# Mutating a minibinder against ribosomal protein bS6

The target was the small ribosomal subunit protein bS6 from Clostridia: MNKYELCVVLSAKLDDEERAAAIEKIKGFITRYNGTVVEPIEEWGKKRLAYEIQHMKEAYYYFIPFTGDANTPNELEDQVRIMEPVIRYLVVKPEEETAKTKKHEPAAEAVAE

The starting design was an 81-residue minibinder: GKKYEVEIPLKKPKKEVSRRELRRIAFVAAAGGNEEAFKNLSEEVKEIQKKAKRIELLELKEGEDKDEYKARIILEVEEED

Here is the predicted structure of the unmutated complex.
């Protein structure tokens, strides 16, 4: 089982109860696709957007850690992509960033553009 | 969808934070929640950012100063009808 995190932005058009329902629906997708939500979910709250999206100037930011198999993130993304309240999303995979924790990574500078 | 690779310059918080927190800050900026980061992007990237629903994080890099870093991301725009 791999560690993942879903970062998701929800529409400010939803009230508190509708946002909670959307989050519960997302948790359900994670479980449906052989994943497990790792509580607590992080709620960064309402933030001002640098540009309007669907006439909104604010949106809500959530981070949902979870574990799953290799297919869980793709299946989750397919469902989240079509959720109307979801404005933006990102699934982070463990160790997909450069292996900065390894000492003396000599090739990193050669890739700079 | 169509993918665009972008580098977003960011400032580290004054307090020490984990790499996980730096990732979350990068996501918020990529998703439009950071006006300062948005103003510093090229006009082409700004237009892509407005359209992209799916984001990928490729890398967090050290910036020029110790209080700065950069996020290499992919912005994915859904295909038109």
């Amino acid at each position: 089982m791999n560690k993942y995190e879903l970062c998701v932005v929800l529409s400010a058009k939803l009230d508190d109860e509708e946002r909670a329902a959307a989050i519960e629906k997302i948790k359900g997708f994670i479980t449906r696709y052989n994943g497990t939500v790792v509580e607590p979910i992080e709620e960064w709250g309402k933030k001002r957007l640098a540009y309007e999206i669907q006439h909104m100037k604010e949106a809500y930011y959530y981070f949902i850690p979870f574990t799953g198999d290799a297919n869980t993130p793709n299946e989750l993304e397919d469902q989240v992509r079509i959720m109307e309240p979801v404005i933006r999303y990102l699934v982070v995979k463990p160790e997909e960033e450069t292996a900065k924790t390894k000492k003396h990574e000599p090739a990193a500078e050669a890739v700079a553009e | 969808g169509k993918k665009y690779e972008v580098e977003i310059p960011l400032k580290k918080p004054k307090k020490e934070v984990s790499r996980r927190e730096l990732r979350r800050i990068a996501f918020v900026a990529a998703a439009g929640g950071n006006e300062e980061a948005f103003k510093n992007l090229s006009e082409e990237v700004k237009e892509i950012q407005k359209k992209a629903k799916r984001i990928e994080l490729l890398e967090l890099k050290e910036g020029e100063d110790k209080d700065e870093y950069k996020a290499r991301i992919i912005l994915e725009v859904e295909e038109e009808d």

In the starting model, the binder's first helix lay across the target's sheet, meeting W44, Y61 and F63. The following loop ran past target A50, while the binder's second strand paired with the target backbone at Y89.

All structures and outcomes here came from computer predictions, with nothing measured in the lab. Each round mutated the best binder so far, called the template.

## Round 1: E78→D

Binder E78, in a loop, lay against target R81 and formed a salt bridge with it. Shortening it was predicted to be harmless. Aspartate lost the packing but kept the charge pair, which may have been enough. The template stayed as it was.

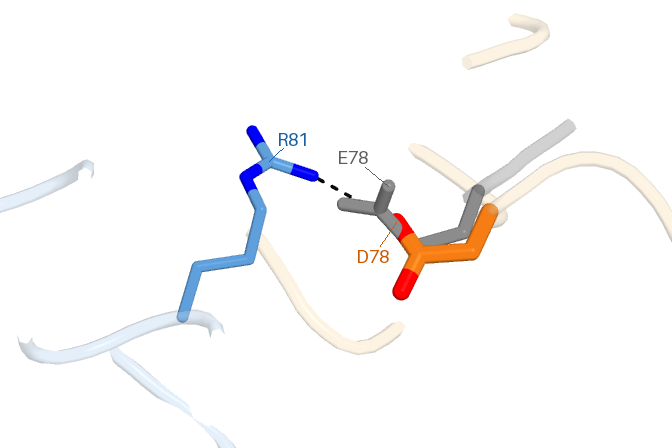
E78→D beside target R81, with the old side chain gray, the new one orange and target residues blue. Dashes in these pictures mark polar contacts in a single prediction; some don't hold up in repeat predictions, and the text doesn't count them.

## Round 2: A31→G

A31, in the binder's first helix, rested against target R88. Computed binding went down with glycine. Its backbone hydrogen-bonded to R88, but binder G33 and K50 lost their bonds to target Y61 and R88, respectively. Removing the methyl group probably cost packing and loosened the helix end.

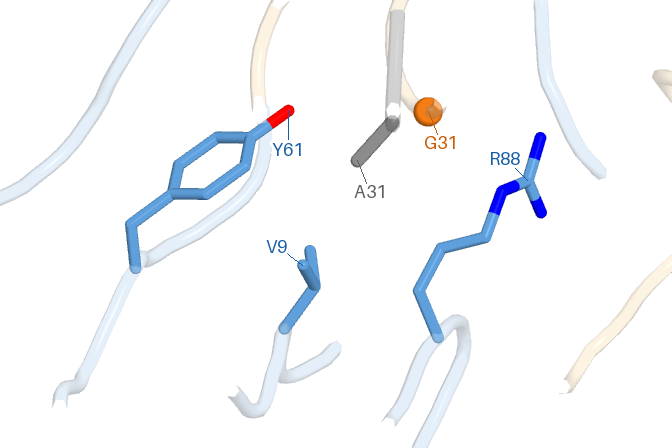
A31→G with target V9, Y61 and R88.

## Round 3: R19→K

Binder R19, also in the first helix, only grazed target E97. Lysine left computed binding about level and was not kept. It made no lasting target contact, and there was apparently little to lose.

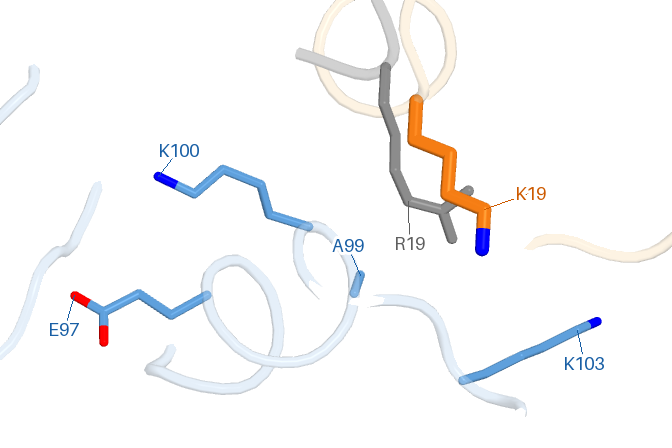
R19→K with target E97, A99, K100 and K103.

## Round 4: I25→Q

On the same helix, binder I25 just brushed target W44. The mutation was predicted to be helpful, and it entered the template. Glutamine settled against W44, perhaps because its longer, flexible side chain reached the ring more easily than branched isoleucine.

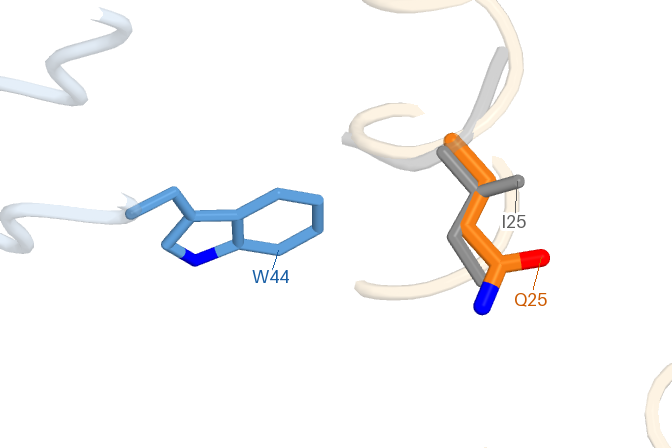
I25→Q beside target W44.

## Round 5: G33→A

Binder G33, in the loop after that helix, hydrogen-bonded through its backbone to target Y61. The alanine variant was a poorer predicted binder. A33 made only glancing contact with target R48, L49, A50 and Y61, and both it and binder A31 lost their bonds to Y61. This turn may need a backbone shape that glycine adopts most easily.

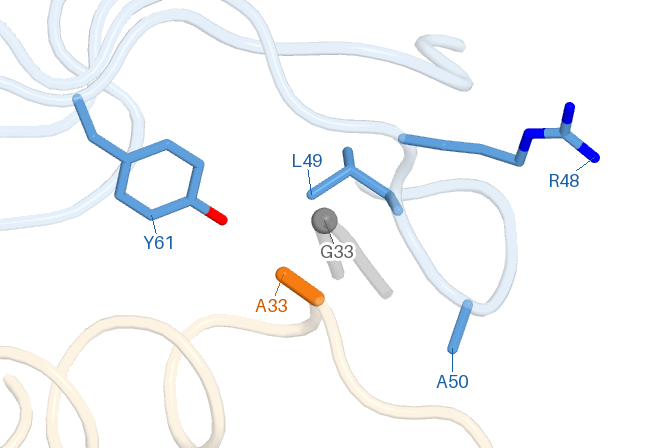
G33→A with target R48, L49, A50 and Y61.

## Round 6: R20→K/Q25→M

In the first helix, binder R20 formed a salt bridge with target E5, and binder Q25 leaned on target W44. Together the mutations were predicted to be harmless, but were not carried forward. Methionine still covered W44, consistent with reach mattering there. Lysine scarcely met E5, and a bridge from binder E35 to target R48 disappeared. Either these changes mattered little or their effects cancelled.

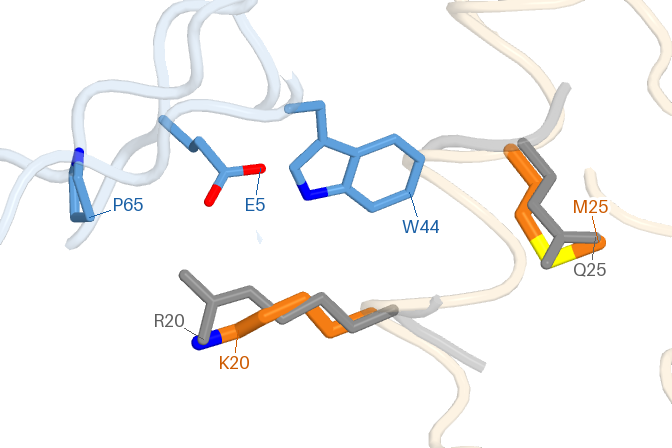
R20→K/Q25→M with target E5, W44 and P65.

## Round 7: F38→Y

F38, in the binder's second helix, sat against target A50 and Y51. Computed binding hardly moved, so the template kept phenylalanine. Tyrosine made the same contacts, suggesting that the ring did the work and the hydroxyl added little.

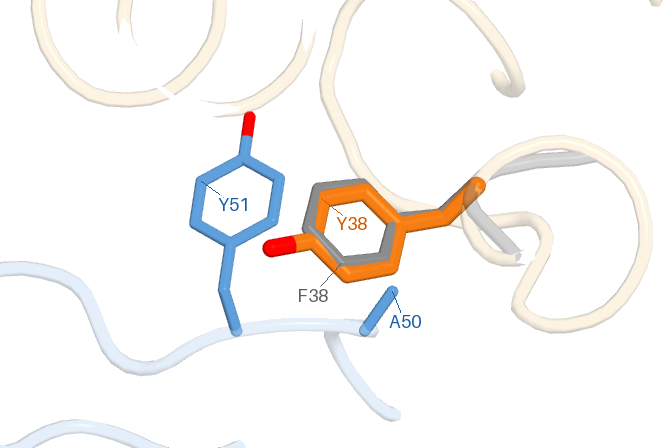
F38→Y near target A50 and Y51, with the old binder overlaid on the new pose.

## Round 8: A31→K/R54→L

Binder A31 touched target R88 and made a backbone hydrogen bond to target Y61. R54, on the binder's second strand, formed a salt bridge with target E77 and lay along target Y89. The double mutant was expected to be a far weaker binder. It could not be placed reliably on the target, leaving no contacts to interpret. Crowding a lysine beside positively charged R88 and removing the charge opposite E77 were both plausible causes.

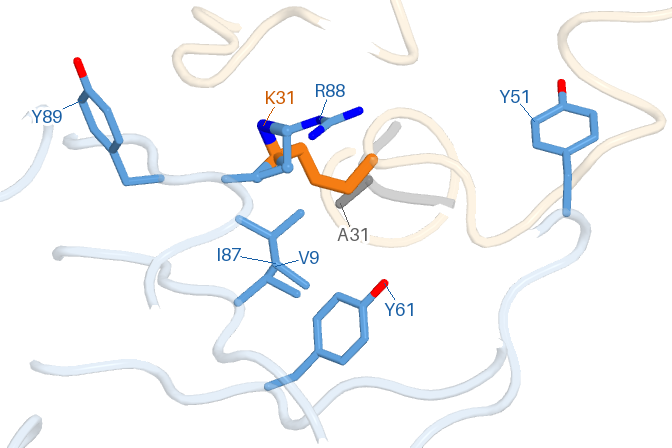
A31→K with target V9, Y51, Y61, I87, R88 and Y89.

## Round 9: I55→V

I55, on the binder's second strand, contacted target R88 and paired backbone to backbone with target Y89. Trimming it to valine was predicted to be harmful. The pairing survived, but the side chain met target L90 instead of R88, and binder E35 lost its bridge to target R48. The smaller residue may have filled the space less well.

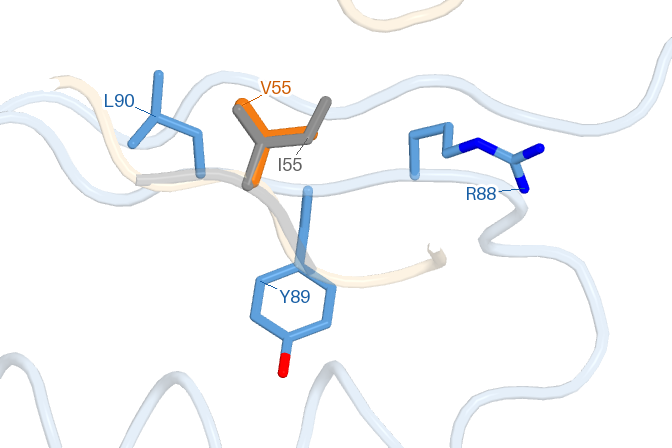
I55→V with target R88, Y89 and L90.

## Round 10: R54→L

This round changed only binder R54, the partner of target E77 and Y89. Computed binding fell. Leucine could not form the salt bridge and hardly reached Y89. Bonds from binder K53 to the target M83 backbone and from binder E35 to target R48 also vanished. The lost charge was a likely cause. The drop was smaller than in round 8, suggesting that A31→K had added damage there.

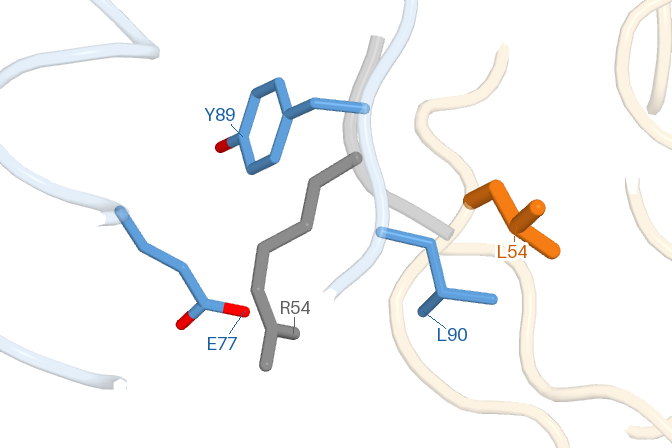
R54→L with target E77, Y89 and L90.

## Round 11: G32→I

Binder G32, in the loop after the first helix, shared a backbone hydrogen bond with target A50. Isoleucine made a much poorer predicted binder. That bond was lost, the new side chain lay against target Y61, and the binder shifted, with its F27 losing contact with target V8 and Y61. A bulky, branched residue probably could not fit this close backbone approach.

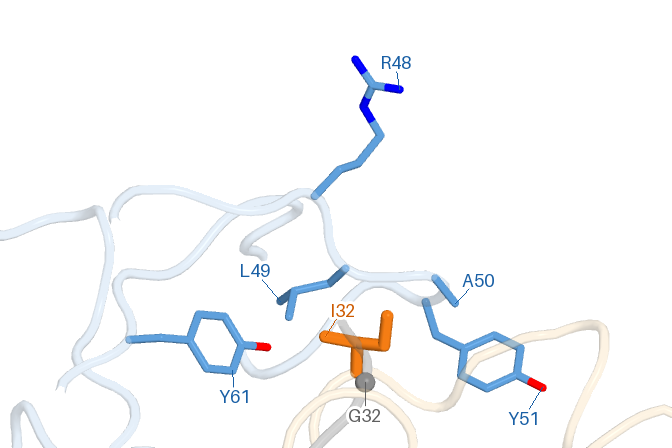
G32→I with target R48, L49, A50, Y51 and Y61.

## Round 12: G33→I/F38→T

The binder's loop residue G33 bonded to target Y61, while its helical F38 covered target A50 and Y51. The pair was predicted to be harmful. Threonine kept both neighbours, and isoleucine met target L49 and Y61, but the backbone bonds from binder positions 31 and 33 to Y61 were gone. That echoed round 5, although losing the aromatic ring could also have contributed.

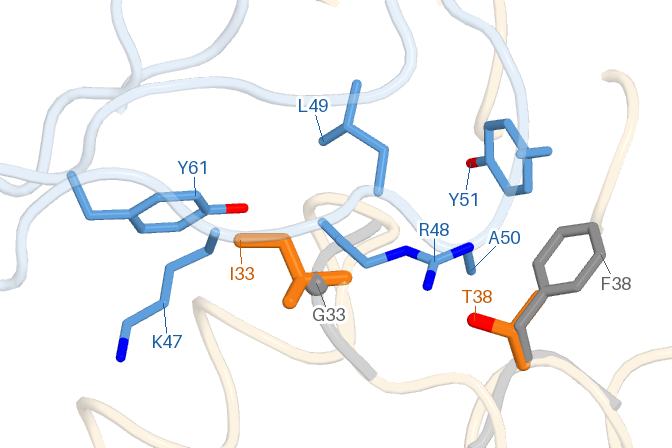
G33→I/F38→T with target K47 through Y51 and Y61, the old binder overlaid on the new pose.

## Round 13: I55→L

Binder I55 still rested on target R88 and paired with the target backbone at Y89. With leucine, computed binding went up, and this design became the template. L55 kept the pairing and traded R88 for target L90, while binder E35 lost its bridge to target R48. Valine had done the same, so the contacts alone did not explain the gain. Leucine's longer reach may have given a snugger fit.

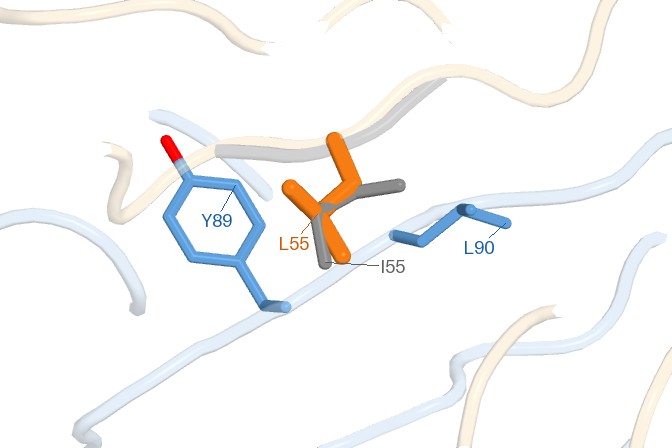
I55→L near target Y89 and L90, with the old binder overlaid on the new pose.

## Round 14: F38→Y/I73→F

Binder F38 touched target A50 and Y51, whereas I73, on the binder's third strand, had no consistent target contact. The combination was expected to be a stronger binder, and both mutations joined the template. Y38 kept the same partners, and F73 skimmed target L90. Binder G32 gained a backbone bond to target Y51 and binder L55 reached target R88, though some packing was lost elsewhere. Since F38→Y had been neutral on an earlier template, I73→F may have helped, but it was never tried alone.

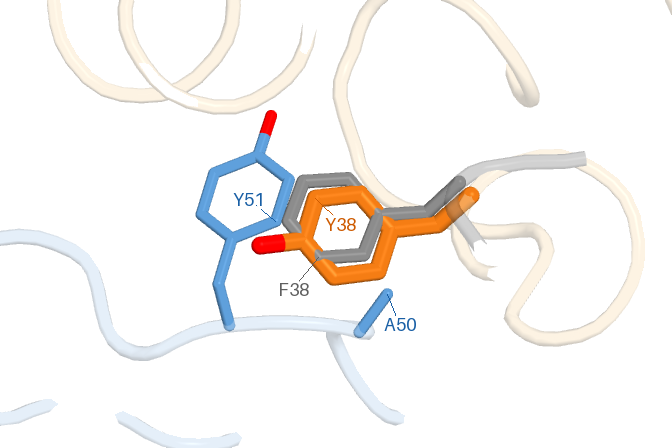
F38→Y with target A50 and Y51.

## Round 15: R54→F

On the second strand, binder R54 still bridged to target E77 and lay against target Y89. Phenylalanine sent computed binding sharply down. The ring kept contact with Y89 but offered E77 no charge. As with leucine, this pointed to the salt bridge, though the contacts did not explain why this loss was larger.

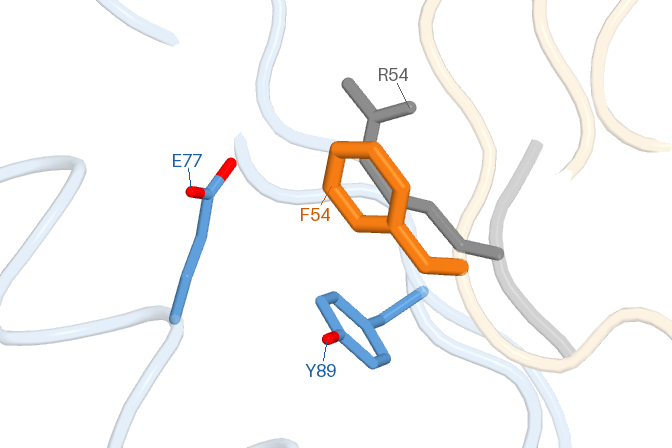
R54→F with target E77 and Y89.

## Round 16: L55→G

Binder L55 nestled against target R88 and L90, its backbone paired with target Y89. Glycine was predicted to be very harmful. The packing disappeared, the backbone bonded to target V91 instead, and binder F27 lost contact with target V8 and Y89. A hydrophobic side chain here probably helped hold the strand in register, which flexible glycine could not do.

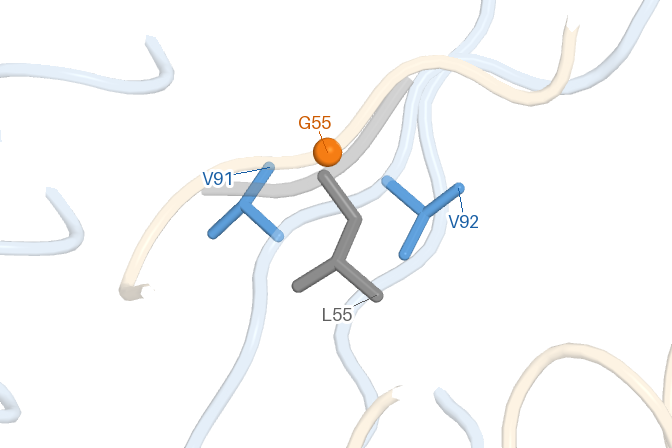
L55→G near target V91 and V92, with the old binder overlaid on the new pose.

## The final design

The best design came from round 14 and carried I25→Q/F38→Y/I55→L/I73→F. It was a far better predicted binder than the start, with a confidently modelled interface.

Its sequence was: GKKYEVEIPLKKPKKEVSRRELRRQAFVAAAGGNEEAYKNLSEEVKEIQKKAKRLELLELKEGEDKDEYKARFILEVEEED

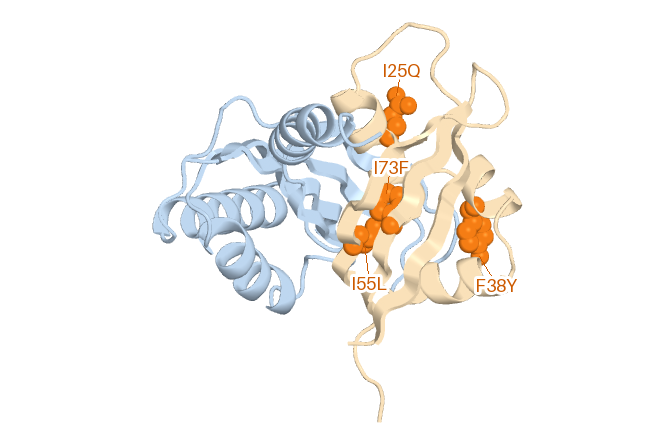
The final complex, with the target pale blue, the binder pale orange and side chains that differ from the start as orange spheres.

## What bS6 wants from a binder

The predictions favored a helix across the target's sheet and a strand paired with its edge. On the helix, binder F27 and V28 supplied hydrophobic contacts and binder R24 bridged to target E5. On the strand, binder K53 bonded to the target backbone. None of these was mutated, so their importance was inferred from structure alone.

Among the binder positions tested, the models preferred leucine at 55 against target R88 and L90, arginine at 54 facing target E77, and a side chain at 25 long enough to reach target W44. They also favored alanine at 31 and glycines at 32 and 33, where the backbone bonded to target A50 and Y61. Either phenylalanine or tyrosine suited 38, with tyrosine accompanied by phenylalanine at 73 in the best design. The predictions argued against adding side chains to the glycine loop, replacing the alanine before it, putting a hydrophobic residue at 54, or shrinking 55.